A minibinder against a biotin carboxyl carrier protein

The binder covered a surface of strands and loops on the biotin carboxyl carrier protein subunit of acetyl-CoA carboxylase from Bacillales, where exposed hydrophobic side chains lie among asparagines and charged groups. All structures and outcomes described here were computed, and none was measured in an experiment.

Target sequence: MRIISSVSGTVNRLYVKEGQNVALNSIVAIIESMKMEIPIESNSVGKVIQLKVKIGEFVNEGDEIIELEK

Starting binder, 86 residues: GPMTLAEFDARQDRGLEEFEEYVRALPPEERRELLEDAREMYRGQVAIFARGEVRYPREGDERARREWLENAERRLRRFEAFAREQ

Folding the sequences together gives this model.
């Protein structure tokens, strides 16, 4: 299960670590885009397998940022 | 585009309800770690809104930010009540 960025922008914050369980719709990251601080929410309950991005990295809309195991 | 306050809160409340159902479907011995991680996430959400880390162009309105914080606190209280029953 993949969590994707809903916008293009720079990863400003990451609130989860590999191995951490997340709840549905929990805020996992903040993307800075056009002076907005946009929350990215988990689309599923699951455990974080891998962080695909780092703080400060630019991402495009649709890029995978976190991979979950259900 | 960015979701409204009401849309955000509705999705968050639904997500908590679905999470509760998910937990209830697990064997009791698998619930503890999941609940501990979720508690940190709900506490974290309160902290995120208290620190003003979410921002939309129209959200210079201090009232809207207070409402997001209050709703996050409400969800944390609901989560904690649910967790005590597990």
């Amino acid at each position: 299960m993949r969590i994707i960025s809903s916008v293009s922008g720079t990863v400003n914050r990451l609130y989860v670590k590999e191995g951490q369980n997340v709840a549905l719709n929990s805020i996992v990251a903040i993307i800075e885009s056009m002076k907005m601080e946009i929350p990215i929410e988990s689309n599923s309950v699951g455990k974080v397998i891998q962080l695909k991005v780092k703080i400060g990295e630019f991402v495009n809309e649709g890029d995978e940022i976190i991979e979950l195991e259900k | 585009g960015p979701m409204t306050l009401a849309e955000f809160d509705a999705r968050q409340d639904r997500g908590l309800e679905e999470f509760e159902e998910y937990v209830r479907a697990l064997p009791p011995e698998e619930r503890r770690e999941l609940l501990e991680d979720a508690r940190e996430m709900y506490r974290g959400q309160v902290a995120i809104f208290a620190r003003g880390e979410v921002r939309y162009p129209r959200e210079g309105d201090e009232r809207a930010r207070r409402e997001w914080l209050e709703n996050a606190e409400r969800r944390l209280r609901r989560f904690e009540a649910f967790a005590r029953e597990q």

The binder's first helix ran past target Leu24, Asn25 and Val45, while its second covered Asn21, Val22 and Ile27. The loop after that helix reached target Arg13 and the strand from Met36 to Pro39. Each variant was made by swapping binder residues in the current lead, the best design at that point.

1. With E18D and Y56M, the binder's engagement with the target was predicted to be greatly enhanced, and this variant became the current lead. In the first helix, the shorter Asp18 still lay against target Leu24. In the loop, Met56 kept the tyrosine's contact with target Pro39 but gave up Ile38. Binder Arg11 and Gln12 gained hydrogen bonds to target Asn25 and Glu41, respectively, so the first helix may have seated better, though neither swap could be credited alone.

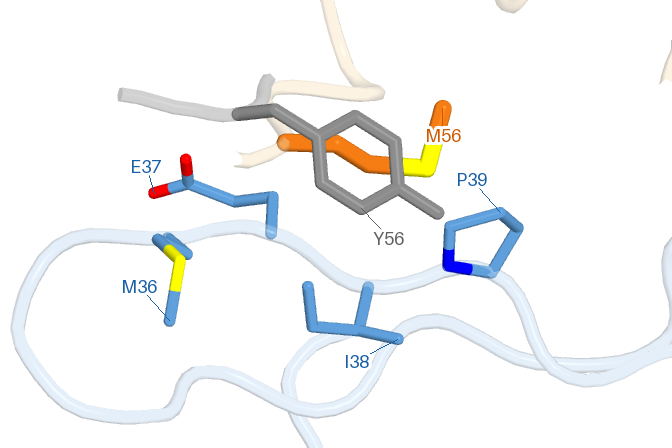
Y56M near target Met36, Glu37, Ile38 and Pro39, with the old side chain gray, the new one orange and target residues blue. Here and below, any dashes link polar atoms that lie close in one sampled model; the discussion ignores those that don't recur across predictions.

2. With F8M, R11K and E53H in place, the binder was predicted to fall far short of the current lead. Phe8 had rested on target Ile27, Arg11 had bonded to target Asn25 and Glu41, and Glu53 had paired with target Arg13. No reliable pose emerged. Lysine offers fewer hydrogen bonds than arginine and histidine lacks glutamate's negative charge, so lost polar pairing was a plausible cause.

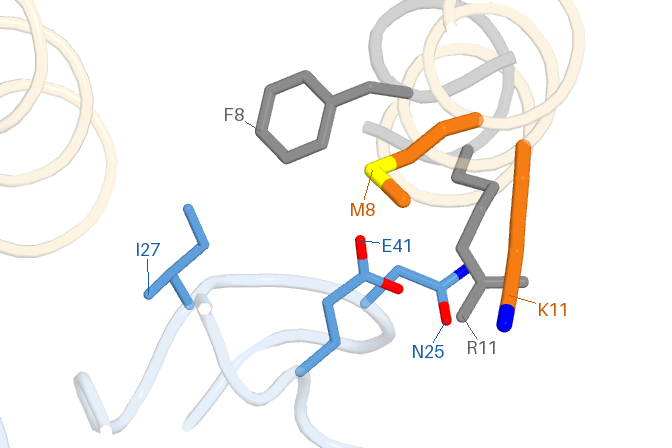
R11K and F8M beside target Asn25, Ile27 and Glu41.

3. Once D37E and I48N were made in the second helix, the modelled interaction was severely undermined. Asp37 had hydrogen-bonded to the backbone and side chain of target Asn21, and Ile48 had sat against target Tyr15 and Ile27. The variant could not be placed with confidence. A longer acid may have overshot Asn21, but the swaps were not separated.

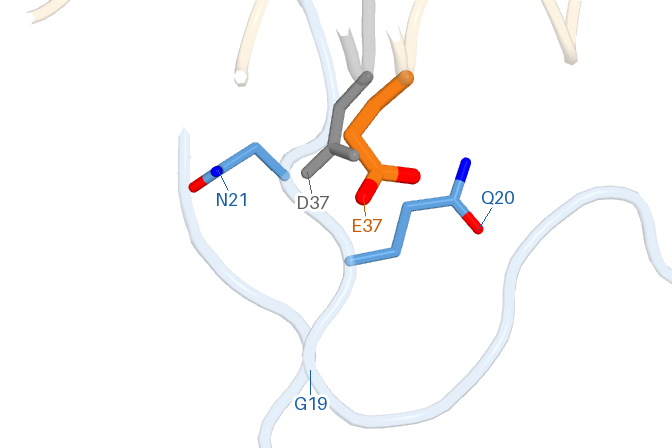
D37E beside target Gly19, Gln20 and Asn21.

4. When the binder took on G15A and E53T, its predicted engagement was badly impaired. Gly15 in the first helix had grazed target Ala23, Leu24 and Asn25, while Glu53 had formed a salt bridge with target Arg13 and a hydrogen bond with Tyr15. There was no dependable pose, but an added methyl could have crowded the target loop, and a short, neutral threonine could not replace the salt bridge.

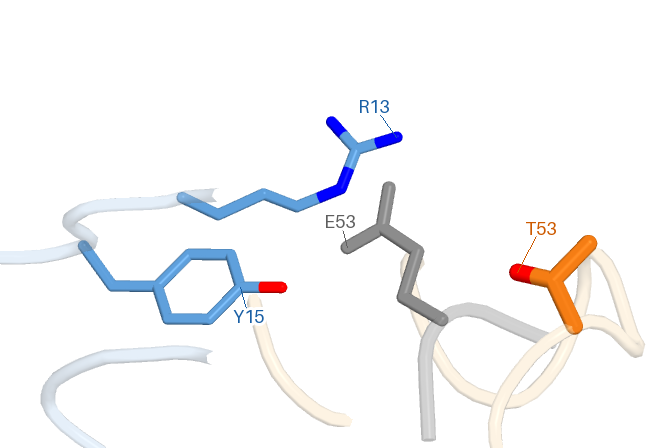
E53T near target Arg13 and Tyr15, with the variant laid onto the earlier design's pose.

5. Carrying F49M and E53A, the binder was expected to underperform the current lead by a wide margin. The ring of Phe49, in the second helix, had covered target Ile27, and alanine removed the carboxylate that had held target Arg13 and Tyr15. The new arrangement was uncertain. Loss of that acid was again a suspect, although a flexible methionine might also have covered Ile27 less well.

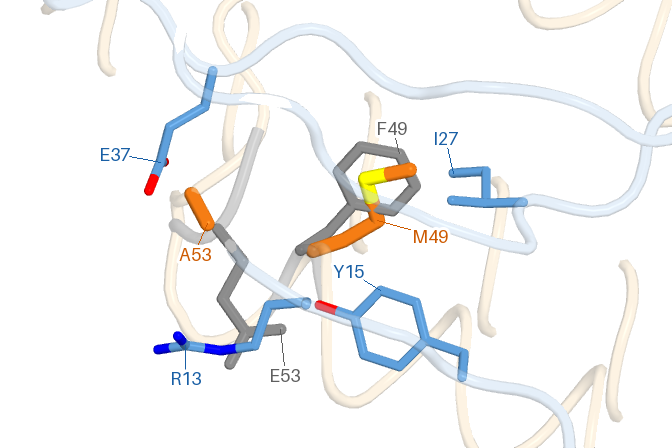
E53A and F49M with target Arg13, Tyr15, Ile27 and Glu37.

6. After D18G and Y42R were made, the computed interaction was much weaker. Asp18 had leaned on target Leu24, whereas Tyr42 in the second helix had only brushed target Ala23. No convincing pose was found. Glycine may have loosened the first helix as it removed a contact, or arginine may have brought charge too near a nonpolar patch.

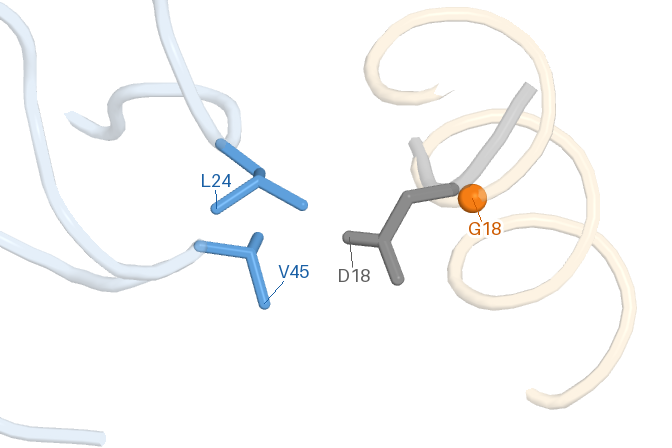
D18G near target Leu24 and Val45, with the variant superposed on the earlier design's pose.

7. With Y22Q and F49N, engagement was predicted to be heavily impaired. Binder Tyr22 had lain on target Val45, and binder Phe49 on target Ile27. Both swaps replaced an aromatic ring with a polar amide, probably a poor partner for these branched hydrocarbon side chains, though the pose was too uncertain to show new contacts.

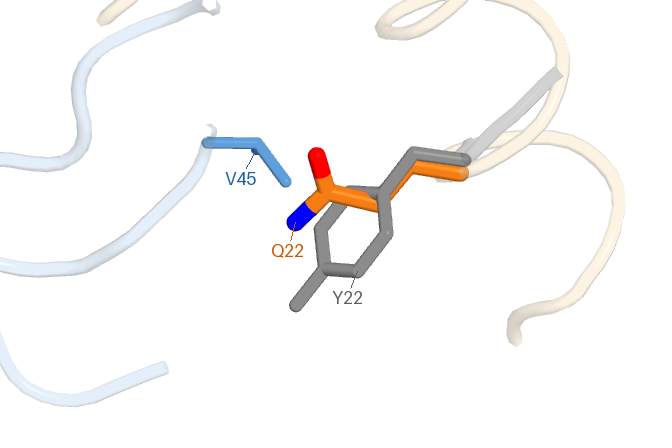
Y22Q near target Val45, with the variant laid onto the earlier design's pose.

8. With D9E and F19Y in the first helix, the binder outperformed the current lead in prediction and replaced it. Position 9 had no lasting target contact before or after. Phe19 had touched only target Ala23, but Tyr19 also reached Val22 and Val45, and binder Glu33 gained a salt bridge to target Lys47. That wider coverage made the tyrosine the likelier contributor, although it was not tested alone.

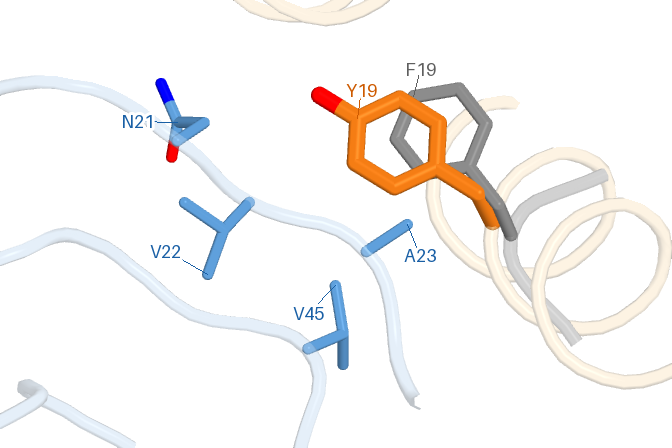
F19Y among target Asn21, Val22, Ala23 and Val45.

9. Once M41E and I48N were made, the predicted interaction was sharply weakened. Met41 in the second helix had spread over target Val22, Ala23 and Ser26, and Ile48 had met target Tyr15 and Ile27. The variant had no trustworthy pose. Burying a carboxylate on the methionine's largely nonpolar patch would be costly, which could explain the drop.

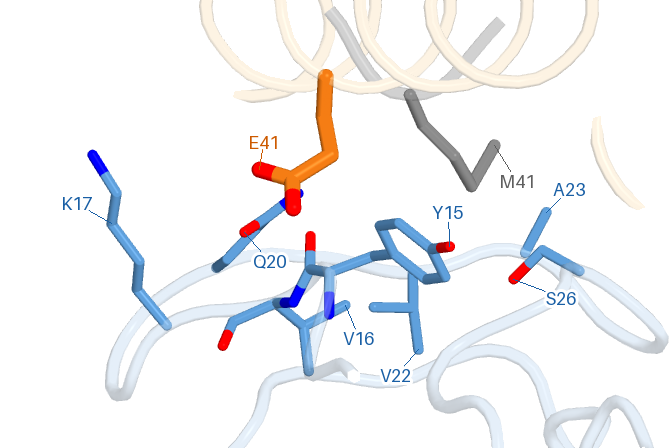
M41E near target Val22, Ala23 and Ser26, with the variant superposed on the earlier design's pose.

10. When the binder took on D37N and R55K, its modelled engagement was greatly impaired. Asn37 still hydrogen-bonded to target Asn21 and added bonds to Gly19 and Gln20. In the loop, however, Lys55 scarcely reached target Glu37, where arginine had made both a salt bridge and a backbone-to-backbone hydrogen bond. Binder Val54 also left target Pro39, suggesting that the loop had lifted from the strand.

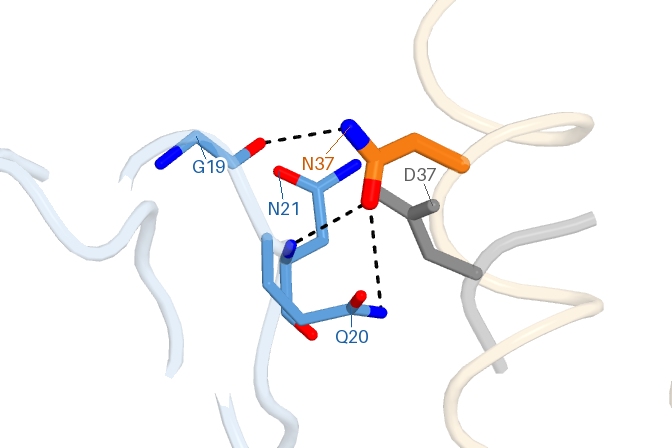
D37N beside target Gly19, Gln20 and Asn21.

11. With G15A and P57V in place, the binder was predicted to trail far behind the current lead. Gly15 had only skimmed the target loop around Leu24, and Pro57 had made glancing contact with target Met36. Such light contacts did not explain the loss, and no reliable pose remained. Glycine's small size or proline's hold on the backbone may have mattered.

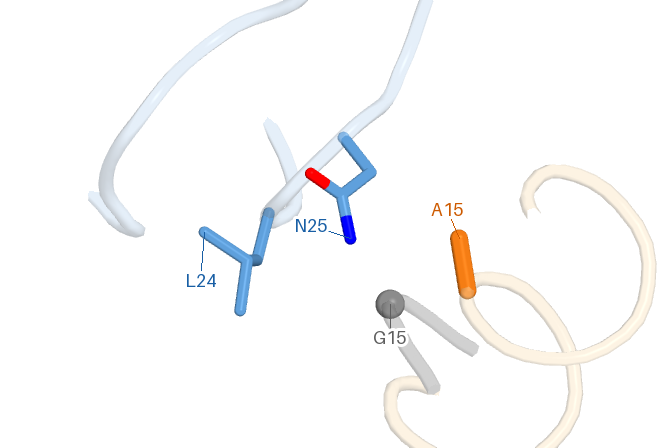
G15A facing target Leu24 and Asn25.

12. Once R14Y and P57E were made, the computed interaction was strongly undermined. Arg14 in the first helix had lacked a steady partner, whereas Tyr14 lay on target Leu24 and hydrogen-bonded to the backbone of Asn43. Glu57 sat against target Met36, which proline had merely grazed. But the binder shifted, pulling its Phe8 off target Ile27 and breaking the hydrogen bonds from its Arg11 to target Asn25. The new contacts apparently came at the expense of better ones.

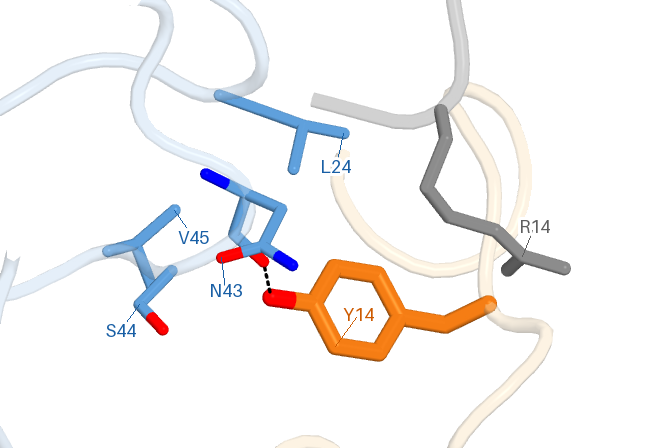
R14Y near target Leu24, Asn43, Ser44 and Val45, with the old binder laid onto the new pose.

13. With M3H, L26A and R55Y, engagement was predicted to be enhanced, and this variant became the current lead. Loop positions 3 and 26 had no steady target contact in either form. Tyr55 gave up the salt bridge to target Glu37 but kept the backbone hydrogen bond and added contact with Met36. An aromatic ring suits a methionine neighbour, though the other swaps could have contributed indirectly.

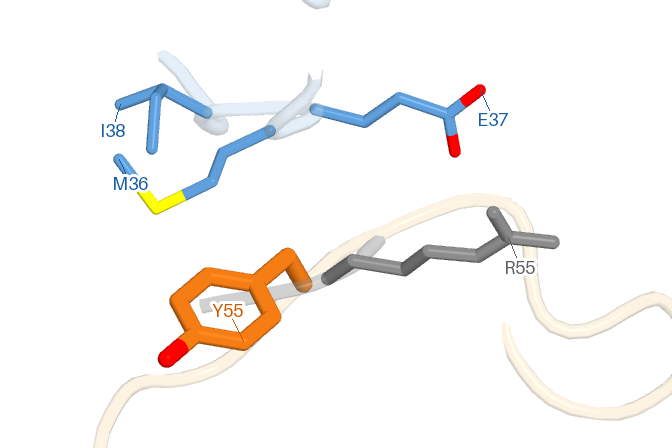
R55Y along target Met36, Glu37 and Ile38.

14. With D18R and Y55R in place, the binder roughly matched the current lead in prediction, and the swaps were not kept. Arg18 rested on target Leu24 as aspartate had, suggesting that this contact did not depend on charge. Arg55 lost target Met36 but retained the backbone bond to Glu37. Unless the swaps offset each other, the ring at 55 was dispensable.

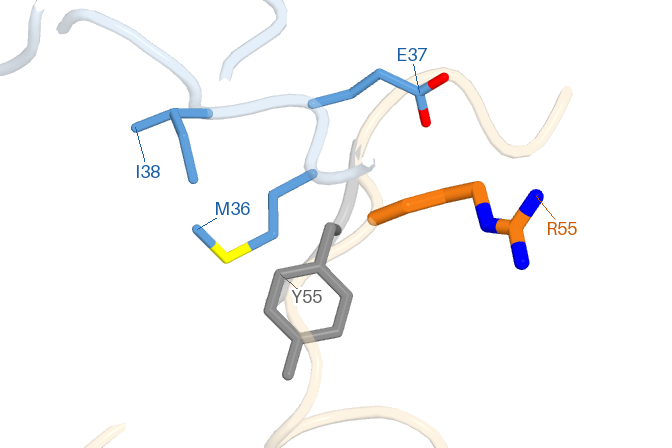
Y55R along target Met36, Glu37 and Ile38.

15. After R11Q and L34Y were made, the modelled interaction was weakened. Gln11 kept the backbone hydrogen bond to target Asn25 but, being neutral, lost the salt bridge to Glu41. In the second helix, Tyr34 lay against target Asn21 as leucine had. The missing charge pair was the simplest explanation, although binder Asp18 also lost contact with target Leu24.

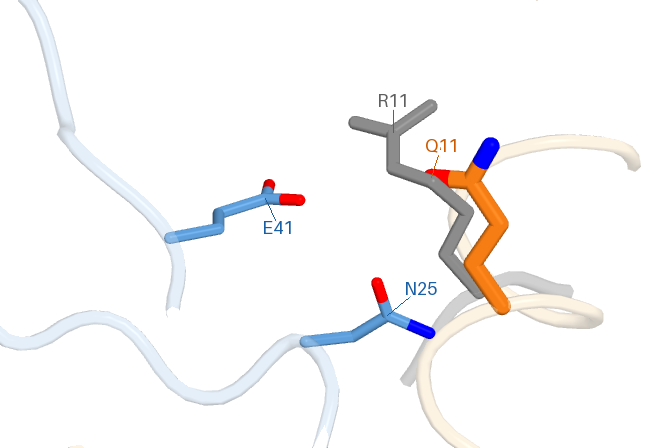
R11Q beside target Asn25 and Glu41.

16. When the binder took on E33A and M41I in its second helix, predicted engagement was about preserved, and the current lead stayed. Ala33 dropped the salt bridge to target Lys47. Ile41 still covered target Val22 and Ala23, though not Ser26, and binder Tyr22 gained a hydrogen bond to target Asn21. The bridge therefore seemed optional, and another hydrophobic side chain adequate at 41.

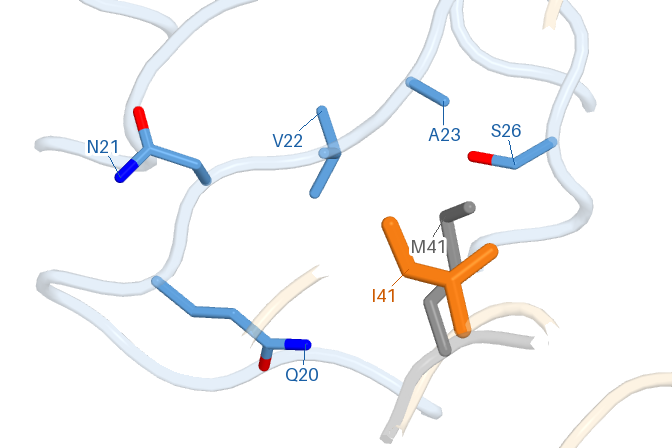
M41I near target Gln20, Asn21, Val22, Ala23 and Ser26.

17. Carrying G15A, Y19F and I48N, the binder was predicted to do far worse than the current lead. Tyr19 had spanned target Asn21, Val22, Ala23 and Val45, Gly15 had sat near target Leu24, and Ile48 had touched target Tyr15 and Ile27. The pose could not be established. Every variant with Ala15 had fared badly, consistent with a tight approach there, but that swap never came alone.

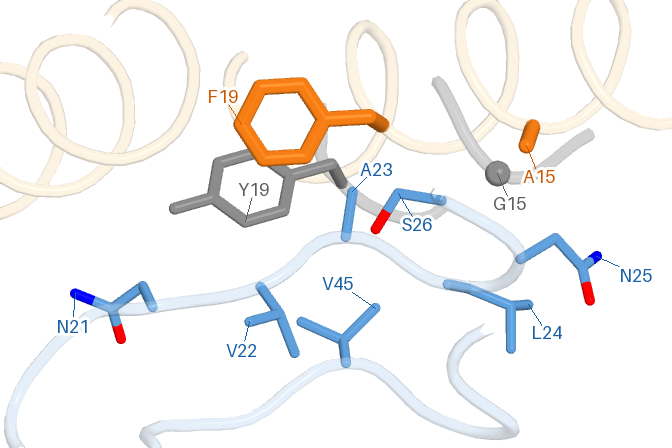
Y19F and G15A with target Asn21 through Ser26 and Val45.

18. Once D37N and E53G were made, the predicted interaction was severely undermined. Asn37 remained hydrogen-bonded to target Asn21, but Gly53 lost target Arg13 and Tyr15 and only brushed Glu37. Binder Tyr55 lost its backbone bond to the target strand, and binder Arg51 came close to the like-charged target Arg13. Removing the acid at 53 may have both released the loop and left a repulsion unbalanced.

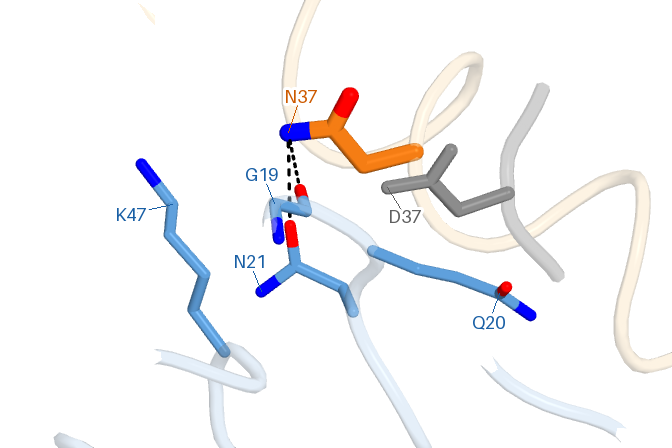
D37N with target Gly19, Gln20, Asn21 and Lys47.

19. With I48N and M56Y, engagement was expected to be about preserved, and the current lead was retained. Asn48 kept target Tyr15 but lost Ile27, while position 56 traded a faint contact with target Pro39 for one with Glu37. Binder Tyr55 moved from target Met36 onto Ile27 and Pro39, perhaps compensating. Asn48 was thus tolerable here, so it could not simply be blamed for the earlier losses.

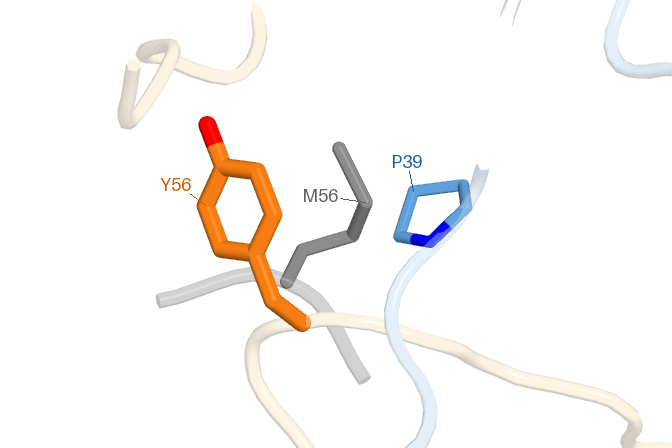
M56Y near target Pro39.

The best design overall was variant 13, which carried M3H, D9E, E18D, F19Y, L26A, R55Y and Y56M. It was predicted to be far better than the starting binder, and its interface was modelled with confidence.

Final sequence: GPHTLAEFEARQDRGLEDYEEYVRAAPPEERRELLEDAREMYRGQVAIFARGEVYMPREGDERARREWLENAERRLRRFEAFAREQ

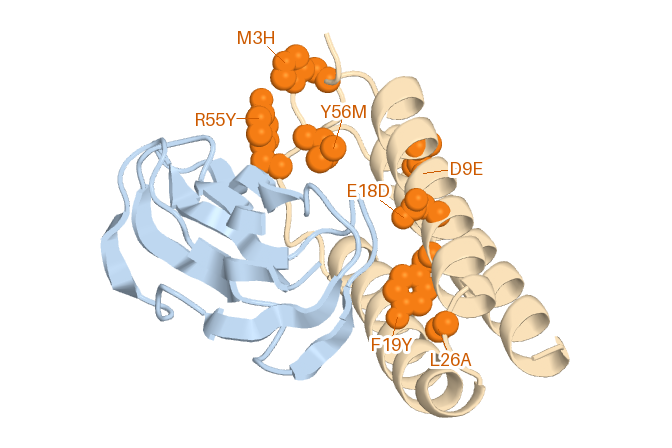
The final complex, with the target pale blue, the binder pale orange and side chains that differ from the start as orange spheres.

Because swaps always came in groups, the preferences of single positions remained inferences. The predictions favored aromatic or hydrophobic cover for the target's nonpolar patches: binder Tyr19, Tyr22 and methionine or isoleucine at 41 over target Val22, Ala23 and Val45, and binder Phe8 and Phe49 on target Ile27. Around these they favored specific polar partners, with binder Arg11 on target Asn25 and Glu41, binder Asp37 on target Asn21, and binder Glu53 on target Arg13 and Tyr15. At binder position 55, tyrosine or arginine served, each pairing its backbone with target Glu37.

Binder positions 18, 33, 48 and 56 appeared to allow some variation. The predictions disfavored variants that removed the acid at 53, altered Asp37, enlarged Gly15, replaced Pro57 or put glycine at 18, as well as those with a charge at 41 or amides at 22 and 49. Added contacts brought no predicted benefit when the first helix shifted or the loop lost its hold on the target strand.